# Tuning a nanobody against an Exiguobacterium DUF4304 protein

Our target is a DUF4304 domain-containing protein from Exiguobacterium.

Target sequence: MRSIRFLYIFELNDVKENLMLSQQRKDMITILKREVVPYLRSQQFQGSFPHFRRLQSDQIDLITFQFNRHGGSFIIELAQASAAGFQTYWGEQITPQKMTAHDVDVDARRRLGSHSSYEDGIWFSYESAQSEQDYIRVAQQVIASFEQDVSHGAKK

Starting nanobody, numbered sequentially along the chain: EVQLVESGGGLVQPGGSLTLSCAASGSSFRATDMAWYRQAPGKKRELVAEIDYFGNTWYMDSVKGRFTISRDNAKNSVYLQMNSLRAEDTAVYYCAAIKGYDYDEDETHWGQGTLVTVSS

Backbone model:
Amino acid sequence: MRSIRFLYIFELNDVKENLMLSQQRKDMITILKREVVPYLRSQQFQGSFPHFRRLQSDQIDLITFQFNRHGGSFIIELAQASAAGFQTYWGEQITPQKMTAHDVDVDARRRLGSHSSYEDGIWFSYESAQSEQDYIRVAQQVIASFEQDVSHGAKK
Amino acid sequence: EVQLVESGGGLVQPGGSLTLSCAASGSSFRATDMAWYRQAPGKKRELVAEIDYFGNTWYMDSVKGRFTISRDNAKNSVYLQMNSLRAEDTAVYYCAAIKGYDYDEDETHWGQGTLVTVSS
Repeated sequence: MRSIRFLYIFELNDVKENLMLSQQRKDMITILKREVVPYLRSQQFQGSFPHFRRLQSDQIDLITFQFNRHGGSFIIELAQASAAGFQTYWGEQITPQKMTAHDVDVDARRRLGSHSSYEDGIWFSYESAQSEQDYIRVAQQVIASFEQDVSHGAKK
Repeated sequence: EVQLVESGGGLVQPGGSLTLSCAASGSSFRATDMAWYRQAPGKKRELVAEIDYFGNTWYMDSVKGRFTISRDNAKNSVYLQMNSLRAEDTAVYYCAAIKGYDYDEDETHWGQGTLVTVSS
């Protein structure tokens, strides 16, 4: 039979771990908003974290940051869709002003760092972050990855 | 329109096995991360297992080594293989399609649930 003290210790550790994971995510988001969002604005993206949109002629470029709900990492979903709007895979009609990369079927989207919808992308890890500078290094990796991306990076 | 339909629940003895299935009807299943949740009477719904489109998985501690989540993108289906079942696994199991940021409920589609009862 497990002791009452043993069970109590495990419960407290679970609460502390959950609070720490939530705070790490908040710290990462704060730094992304400060360091990465201005870069996206410079590339003509509009919207607010975690969803950004850039209107092209007949299409809209979409960026969505998607955090690992278990903490420590995130990916960036990229998509292109018709500027006229979109019917989601669950039947909702979405206007261009509200569209996100998550509204687009997987065949029409990919993750930053991949070449196709069939490849996983970069998982940006902040799991080991101990200081603000650690989070800044992750944000710098994000910007570098965007600069190399043909469809959602810098335009001529 | 997407609907998620769970099946495979039932009555099973402790130590037994059961396979839950979730079929997505409508548009592409490939657009979402998929999960199994469970809710026992009087308890909060809890995440059991999760799988992304590329096959990366997560499991709650109490089911690691006993439960296996898998998906078949060609069949628009996700599965939960449950082995070495215990009485505490008794719950309604829900399939979920997770759309977005932080996996909050505003961005989650739910199935209707399938009951699993582990009893002698």

Every structure and outcome here is computed rather than measured, so real binding may differ.

## 1. D52F

We begin in the nanobody's CDR2 with D52F. Asp52 forms a salt bridge with the target's Arg111, but also sits near the like charge of target Asp120.

The result is a predicted loss, so the starting design remains our parent, the best design so far. The variant has no reliable pose to inspect. Presumably the salt bridge is worth more than any repulsion, or a phenyl ring is too bulky here.

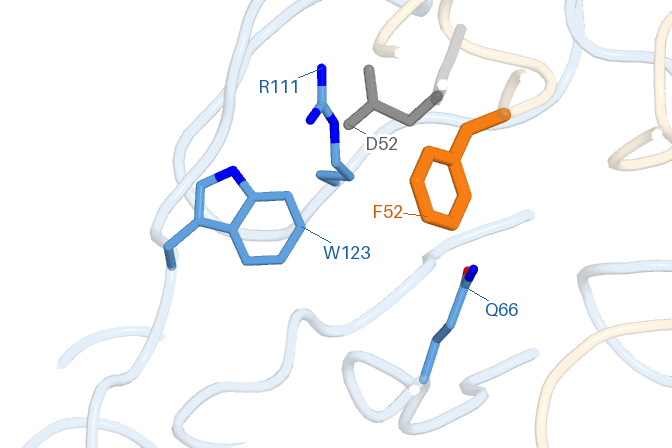
The D52F swap, with the old side chain in gray, the new one in orange, and target Gln66, Arg111 and Trp123 in blue. The close-ups each come from a single predicted structure, whose polar contacts are dashed; the discussion ignores those that don't recur across predictions.

## 2. G100Y

Now to CDR3, where G100Y replaces a glycine that only grazes the target's His102.

This brings a predicted gain, and we have a new parent. Tyr100 rests against target Gln66 and Arg69, probably filling space that glycine leaves empty. The pose also moves: binder Tyr103 takes over from Tyr101 against target Phe67, and binder Ser27 stops packing against target Tyr89.

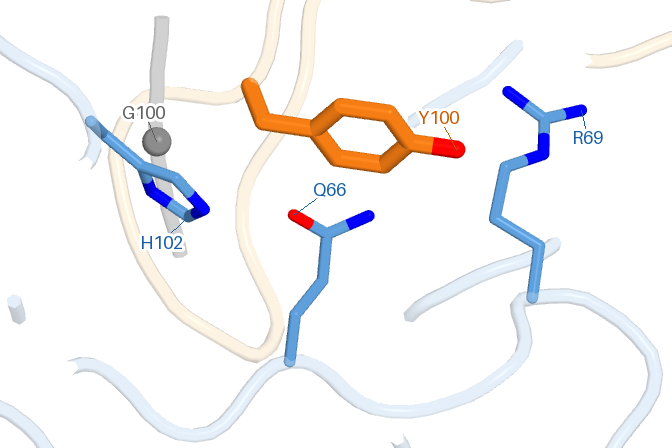
G100Y beside target Gln66, Arg69 and His102.

## 3. N56S

Back in CDR2, Asn56 hydrogen-bonds to the target's Asp120. N56S keeps the position polar but shortens it.

The predicted loss is large, and we keep the parent. No dependable pose emerges. Serine can donate a hydrogen bond too, but it may lack the reach to meet that carboxylate.

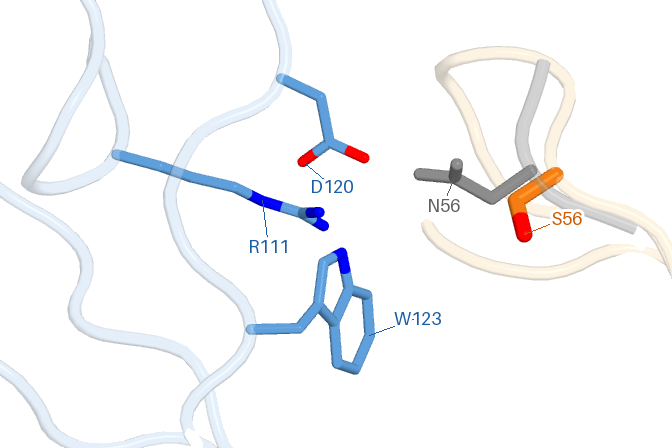
N56S with target Arg111, Asp120 and Trp123.

## 4. E105N

E105N removes a negative charge from CDR3, where Glu105 lies against the target's Met1.

The prediction is essentially unchanged, and the parent stays. Asn105 finds no lasting partner, while a shifted pose lets the backbones of binder Tyr100 and Tyr101 hydrogen-bond to target His102 and His51, respectively. These changes may simply offset one another.

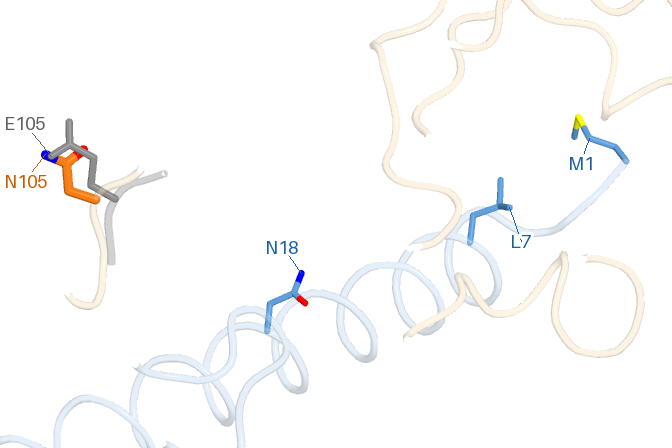
E105N with target Met1, Leu7 and Asn18.

## 5. E50D and F54Y

Here we have two CDR2 swaps. E50D shortens Glu50, which leans on target Arg69 and His70, with a salt bridge to the first and a hydrogen bond to the second. F54Y adds a hydroxyl to Phe54, whose ring sits against target Arg111, Tyr118, Glu119 and Asp120.

Together they give a predicted gain, and both carry forward. Asp50 keeps both polar interactions. Tyr54 keeps the ring's contacts and adds a hydrogen bond to the backbone of target Ser117. As the pose adjusts, the backbone of binder Tyr101 also bonds to target His51. The new hydroxyl is a plausible contributor, but we cannot divide the credit.

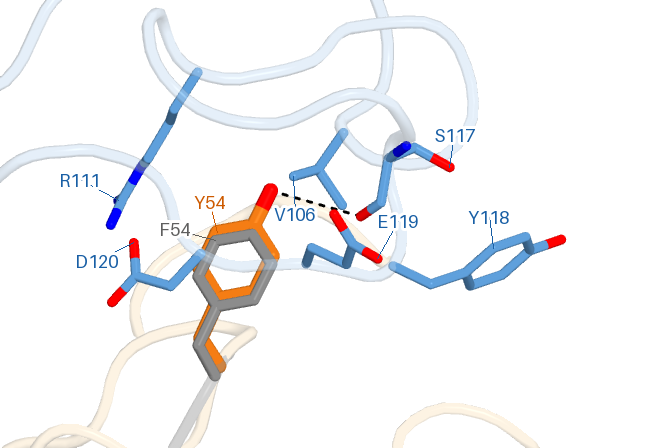
F54Y among target Val106, Arg111 and Ser117 through Asp120.

## 6. N56T and W58Y

Staying in CDR2, N56T changes the asparagine bonded to target Asp120. W58Y changes a tryptophan that both lies against target His70 and hydrogen-bonds to it.

We see a large predicted loss and keep neither swap. The nanobody cannot be placed with confidence. Both swaps preserve the general chemistry, so shape and reach may be what matter, though either alone could be responsible.

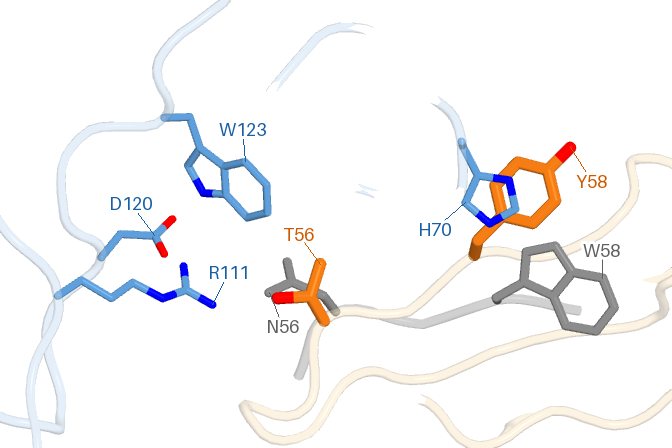
N56T and W58Y with target His70, Arg111, Asp120 and Trp123.

## 7. S27M

S27M puts a longer, hydrophobic side chain into CDR1. In the current parent, Ser27 has no consistent contact with the target.

This design comes out as a predicted loss, so serine stays. Met27 finds no partner either. The pose shifts, bringing binder Arg30 against target Val106 and bonding binder Tyr53 to target Glu77, while binder Tyr101 loses its backbone bond to target His51. These contacts don't clearly explain the result.

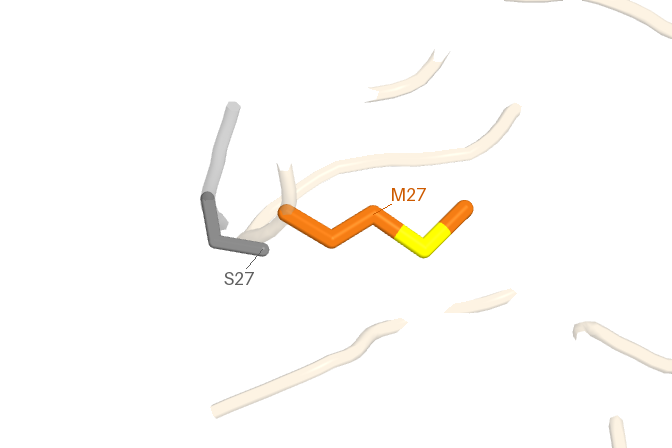
S27M, with the old binder laid onto the new pose and no target residue near enough to draw.

## 8. S28N and A31Y

S28N and A31Y enlarge two small CDR1 residues. Ser28 just brushes target Tyr89 and Asp105, and Ala31 lightly touches target Val106.

A large predicted loss follows, and the parent stands. Without a trustworthy pose, we can only suspect crowding: a light contact need not mean there is room to grow. We cannot tell which swap matters more.

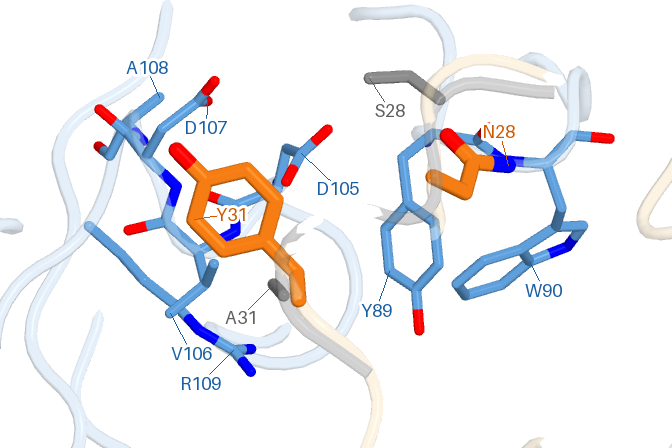
S28N and A31Y laid onto the parent's pose, near target Tyr89, Trp90 and Asp105 through Arg109.

## 9. Y53L and D102Q

This design spans two loops. Y53L replaces the CDR2 ring resting on target Val106, and D102Q neutralizes the CDR3 aspartate lying against target Pro50.

The pair produces a large predicted loss and is set aside. The model settles on no clear arrangement. Leucine may fit less well than a flat ring, or CDR3 may depend on the short, charged aspartate.

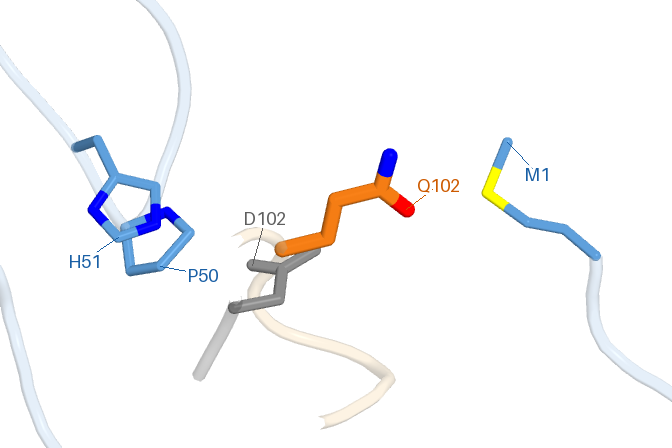
D102Q with target Met1, Pro50 and His51.

## 10. Y54D

Y54D offers a negative charge near the target's Arg111. It replaces the CDR2 tyrosine that covers target Arg111 and Tyr118 through Asp120 and bonds to the Ser117 backbone.

The outcome is a large predicted loss, so Tyr54 remains. There is no convincing pose, but aspartate probably gives up the broad packing, and target Glu119 and Asp120 may repel it.

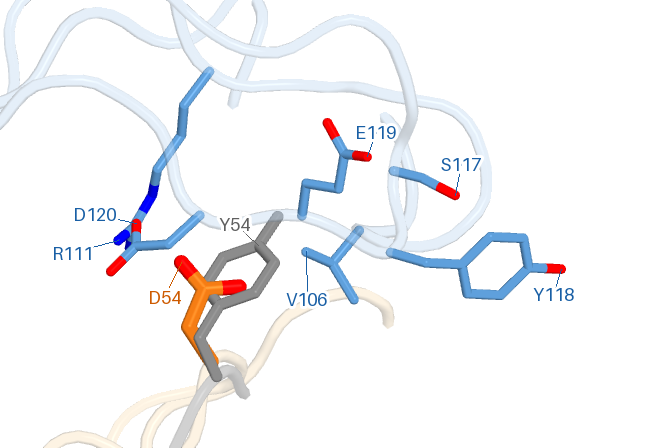
Y54D laid onto the parent's pose, among target Val106, Arg111 and Ser117 through Asp120.

## 11. Y100L

Y100L trades aromatic for aliphatic in CDR3. The parent's Tyr100 contacts target Gln66, Arg69 and His102, and its backbone hydrogen-bonds to that histidine.

Here we get a predicted loss, and tyrosine stays. Leu100 retains the backbone bond and the Gln66 contact but gives up the other packing, and binder Ile98 comes away from target Arg69. Leucine seems to cover too little of this surface.

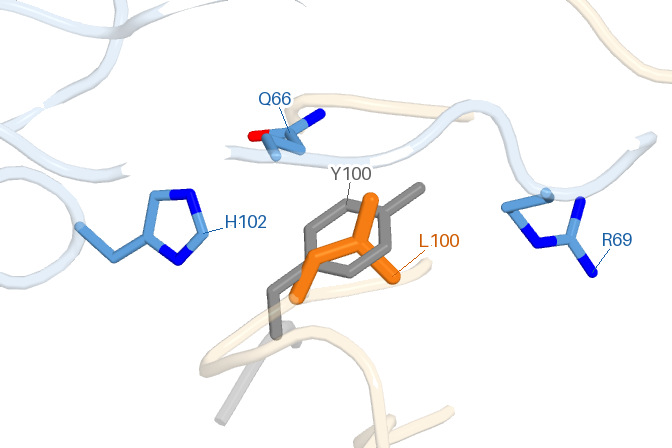
Y100L beside target Gln66, Arg69 and His102.

## 12. W58S and D104E

W58S removes the CDR2 indole that touches and hydrogen-bonds to target His70. Alongside it, D104E lengthens a CDR3 aspartate that rests on target Arg25.

The parent is kept, because the predicted loss is large. No credible pose appears. Losing the indole is a natural suspect, since both designs that replace Trp58 fare badly, but each includes a second swap.

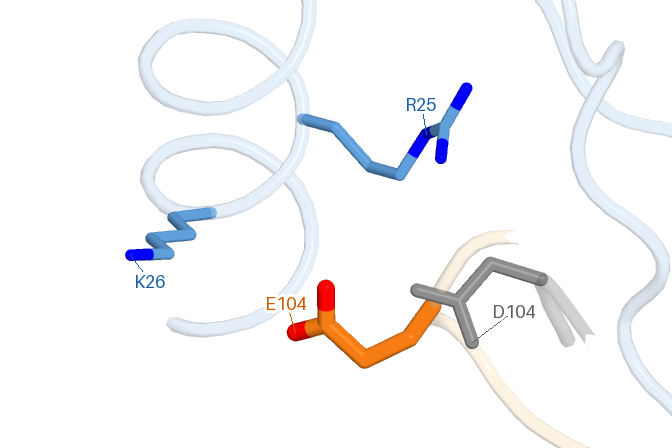
D104E with target Arg25 and Lys26.

## 13. Y54Q

What about a neutral, polar residue at binder position 54? Y54Q replaces the ring that spans target Arg111 and Tyr118 through Asp120 and bonds to the Ser117 backbone.

The answer is a large predicted loss, with no reliable pose, and we keep tyrosine. Since uncharged glutamine suffers as aspartate does, repulsion alone is an unlikely explanation. The missing aromatic surface fits both results.

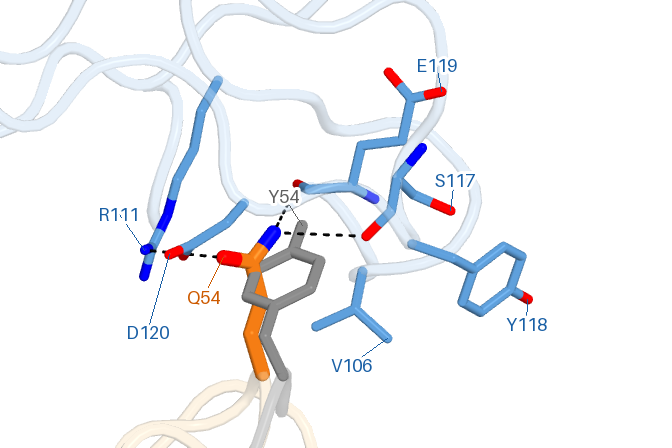
Y54Q among target Val106, Arg111 and Ser117 through Asp120.

## 14. T32D and D106Y

T32D adds a charge in CDR1, where Thr32 has no regular target partner. D106Y removes one in CDR3, where Asp106 forms a salt bridge with target Arg69.

This combination earns a predicted gain and becomes the parent. Asp32 pairs with target Arg109, and Tyr106 lies against target Arg69. That arginine gains a salt bridge with binder Asp33 while losing contacts with binder Tyr37 and Ile98. Binder Lys99 leaves target Trp90 for a salt bridge with target Asp105, and the backbone of binder Tyr103 bonds to target Gln66. Better charge pairing may explain the gain, though neither swap is tested alone.

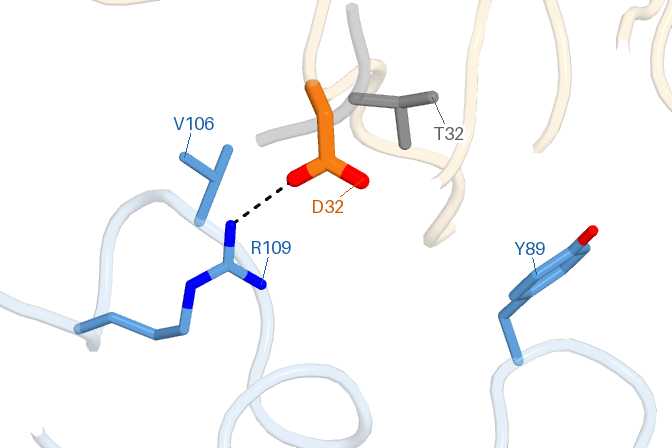
T32D with target Tyr89, Val106 and Arg109.

## 15. D104P

In this parent, Asp104 of CDR3 forms a salt bridge with target Arg25. D104P puts a rigid, uncharged proline there.

The predicted gain is large, and proline carries forward. Pro104 itself only skims target Phe6, but the pose changes around it. Binder Tyr101 hydrogen-bonds to target Glu92. Binder Tyr103 moves its packing from target Ile29 to Thr64, and its backbone bond from target Gln66 to His51. The bridge from binder Asp33 to target Arg69 disappears. Proline probably acts indirectly, shaping the loop so that the neighboring tyrosines sit better.

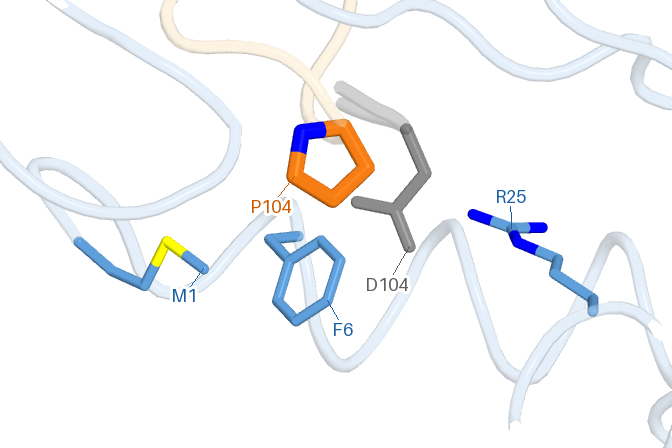
D104P with target Met1, Phe6 and Arg25.

## 16. Y54H and K99V

Y54H puts a smaller ring where Tyr54 meets target Arg111 and Ser117 through Asp120. K99V removes a CDR3 lysine that pairs with target Asp105 but lies near the positive target Arg109.

We get a predicted loss, and the parent holds. His54 keeps much of the packing and bonds to the backbone of target Glu119, but loses Tyr118 and Ser117. Val99 scarcely reaches target Tyr89. In the shifted pose, binder Arg30 meets target Val106, while binder Tyr101 loses its bond to target Glu92. The smaller ring, the missing salt bridge or both could be responsible.

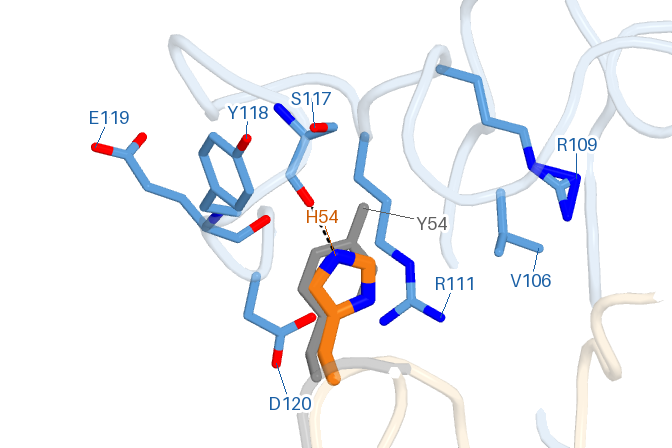
Y54H among target Val106, Arg109, Arg111 and Ser117 through Asp120.

## What this target wants

The best overall is design 15, a large predicted gain over the start, with a confidently modelled interface. It carries T32D, E50D, F54Y, G100Y, D104P and D106Y.

Final sequence: EVQLVESGGGLVQPGGSLTLSCAASGSSFRADDMAWYRQAPGKKRELVADIDYYGNTWYMDSVKGRFTISRDNAKNSVYLQMNSLRAEDTAVYYCAAIKYYDYPEYETHWGQGTLVTVSS

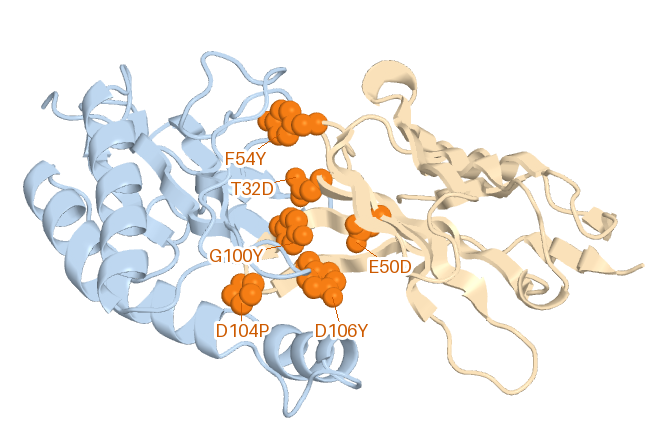
The final complex, with the target in pale blue, the binder in pale orange and side chains that differ from the start as orange spheres.

In the binder's CDR2, the predictions favor aromatic rings beside well-placed polar groups. Tyr54 covers target Arg111 and Tyr118 through Asp120, Asp52 pairs with the same arginine, and Asn56 reaches target Asp120. Binder Asp50 and Trp58 meet target His70, and binder Tyr53 meets target Val106, though these three are tested only in paired swaps.

In CDR3, they favor tyrosine at 100, against target Gln66 and His102, and proline at 104, which seems to position binder Tyr101 and Tyr103. Complementary charges complete the modelled interface: binder Arg30, Asp32 and Lys99 pair with target Asp107, Arg109 and Asp105, respectively.

The predictions argue against losing the ring at binder position 54 or 100, shortening Asn56, and putting phenylalanine at 52 or methionine at 27. They also discourage enlarging 28 and 31 together and, less certainly, replacing Trp58.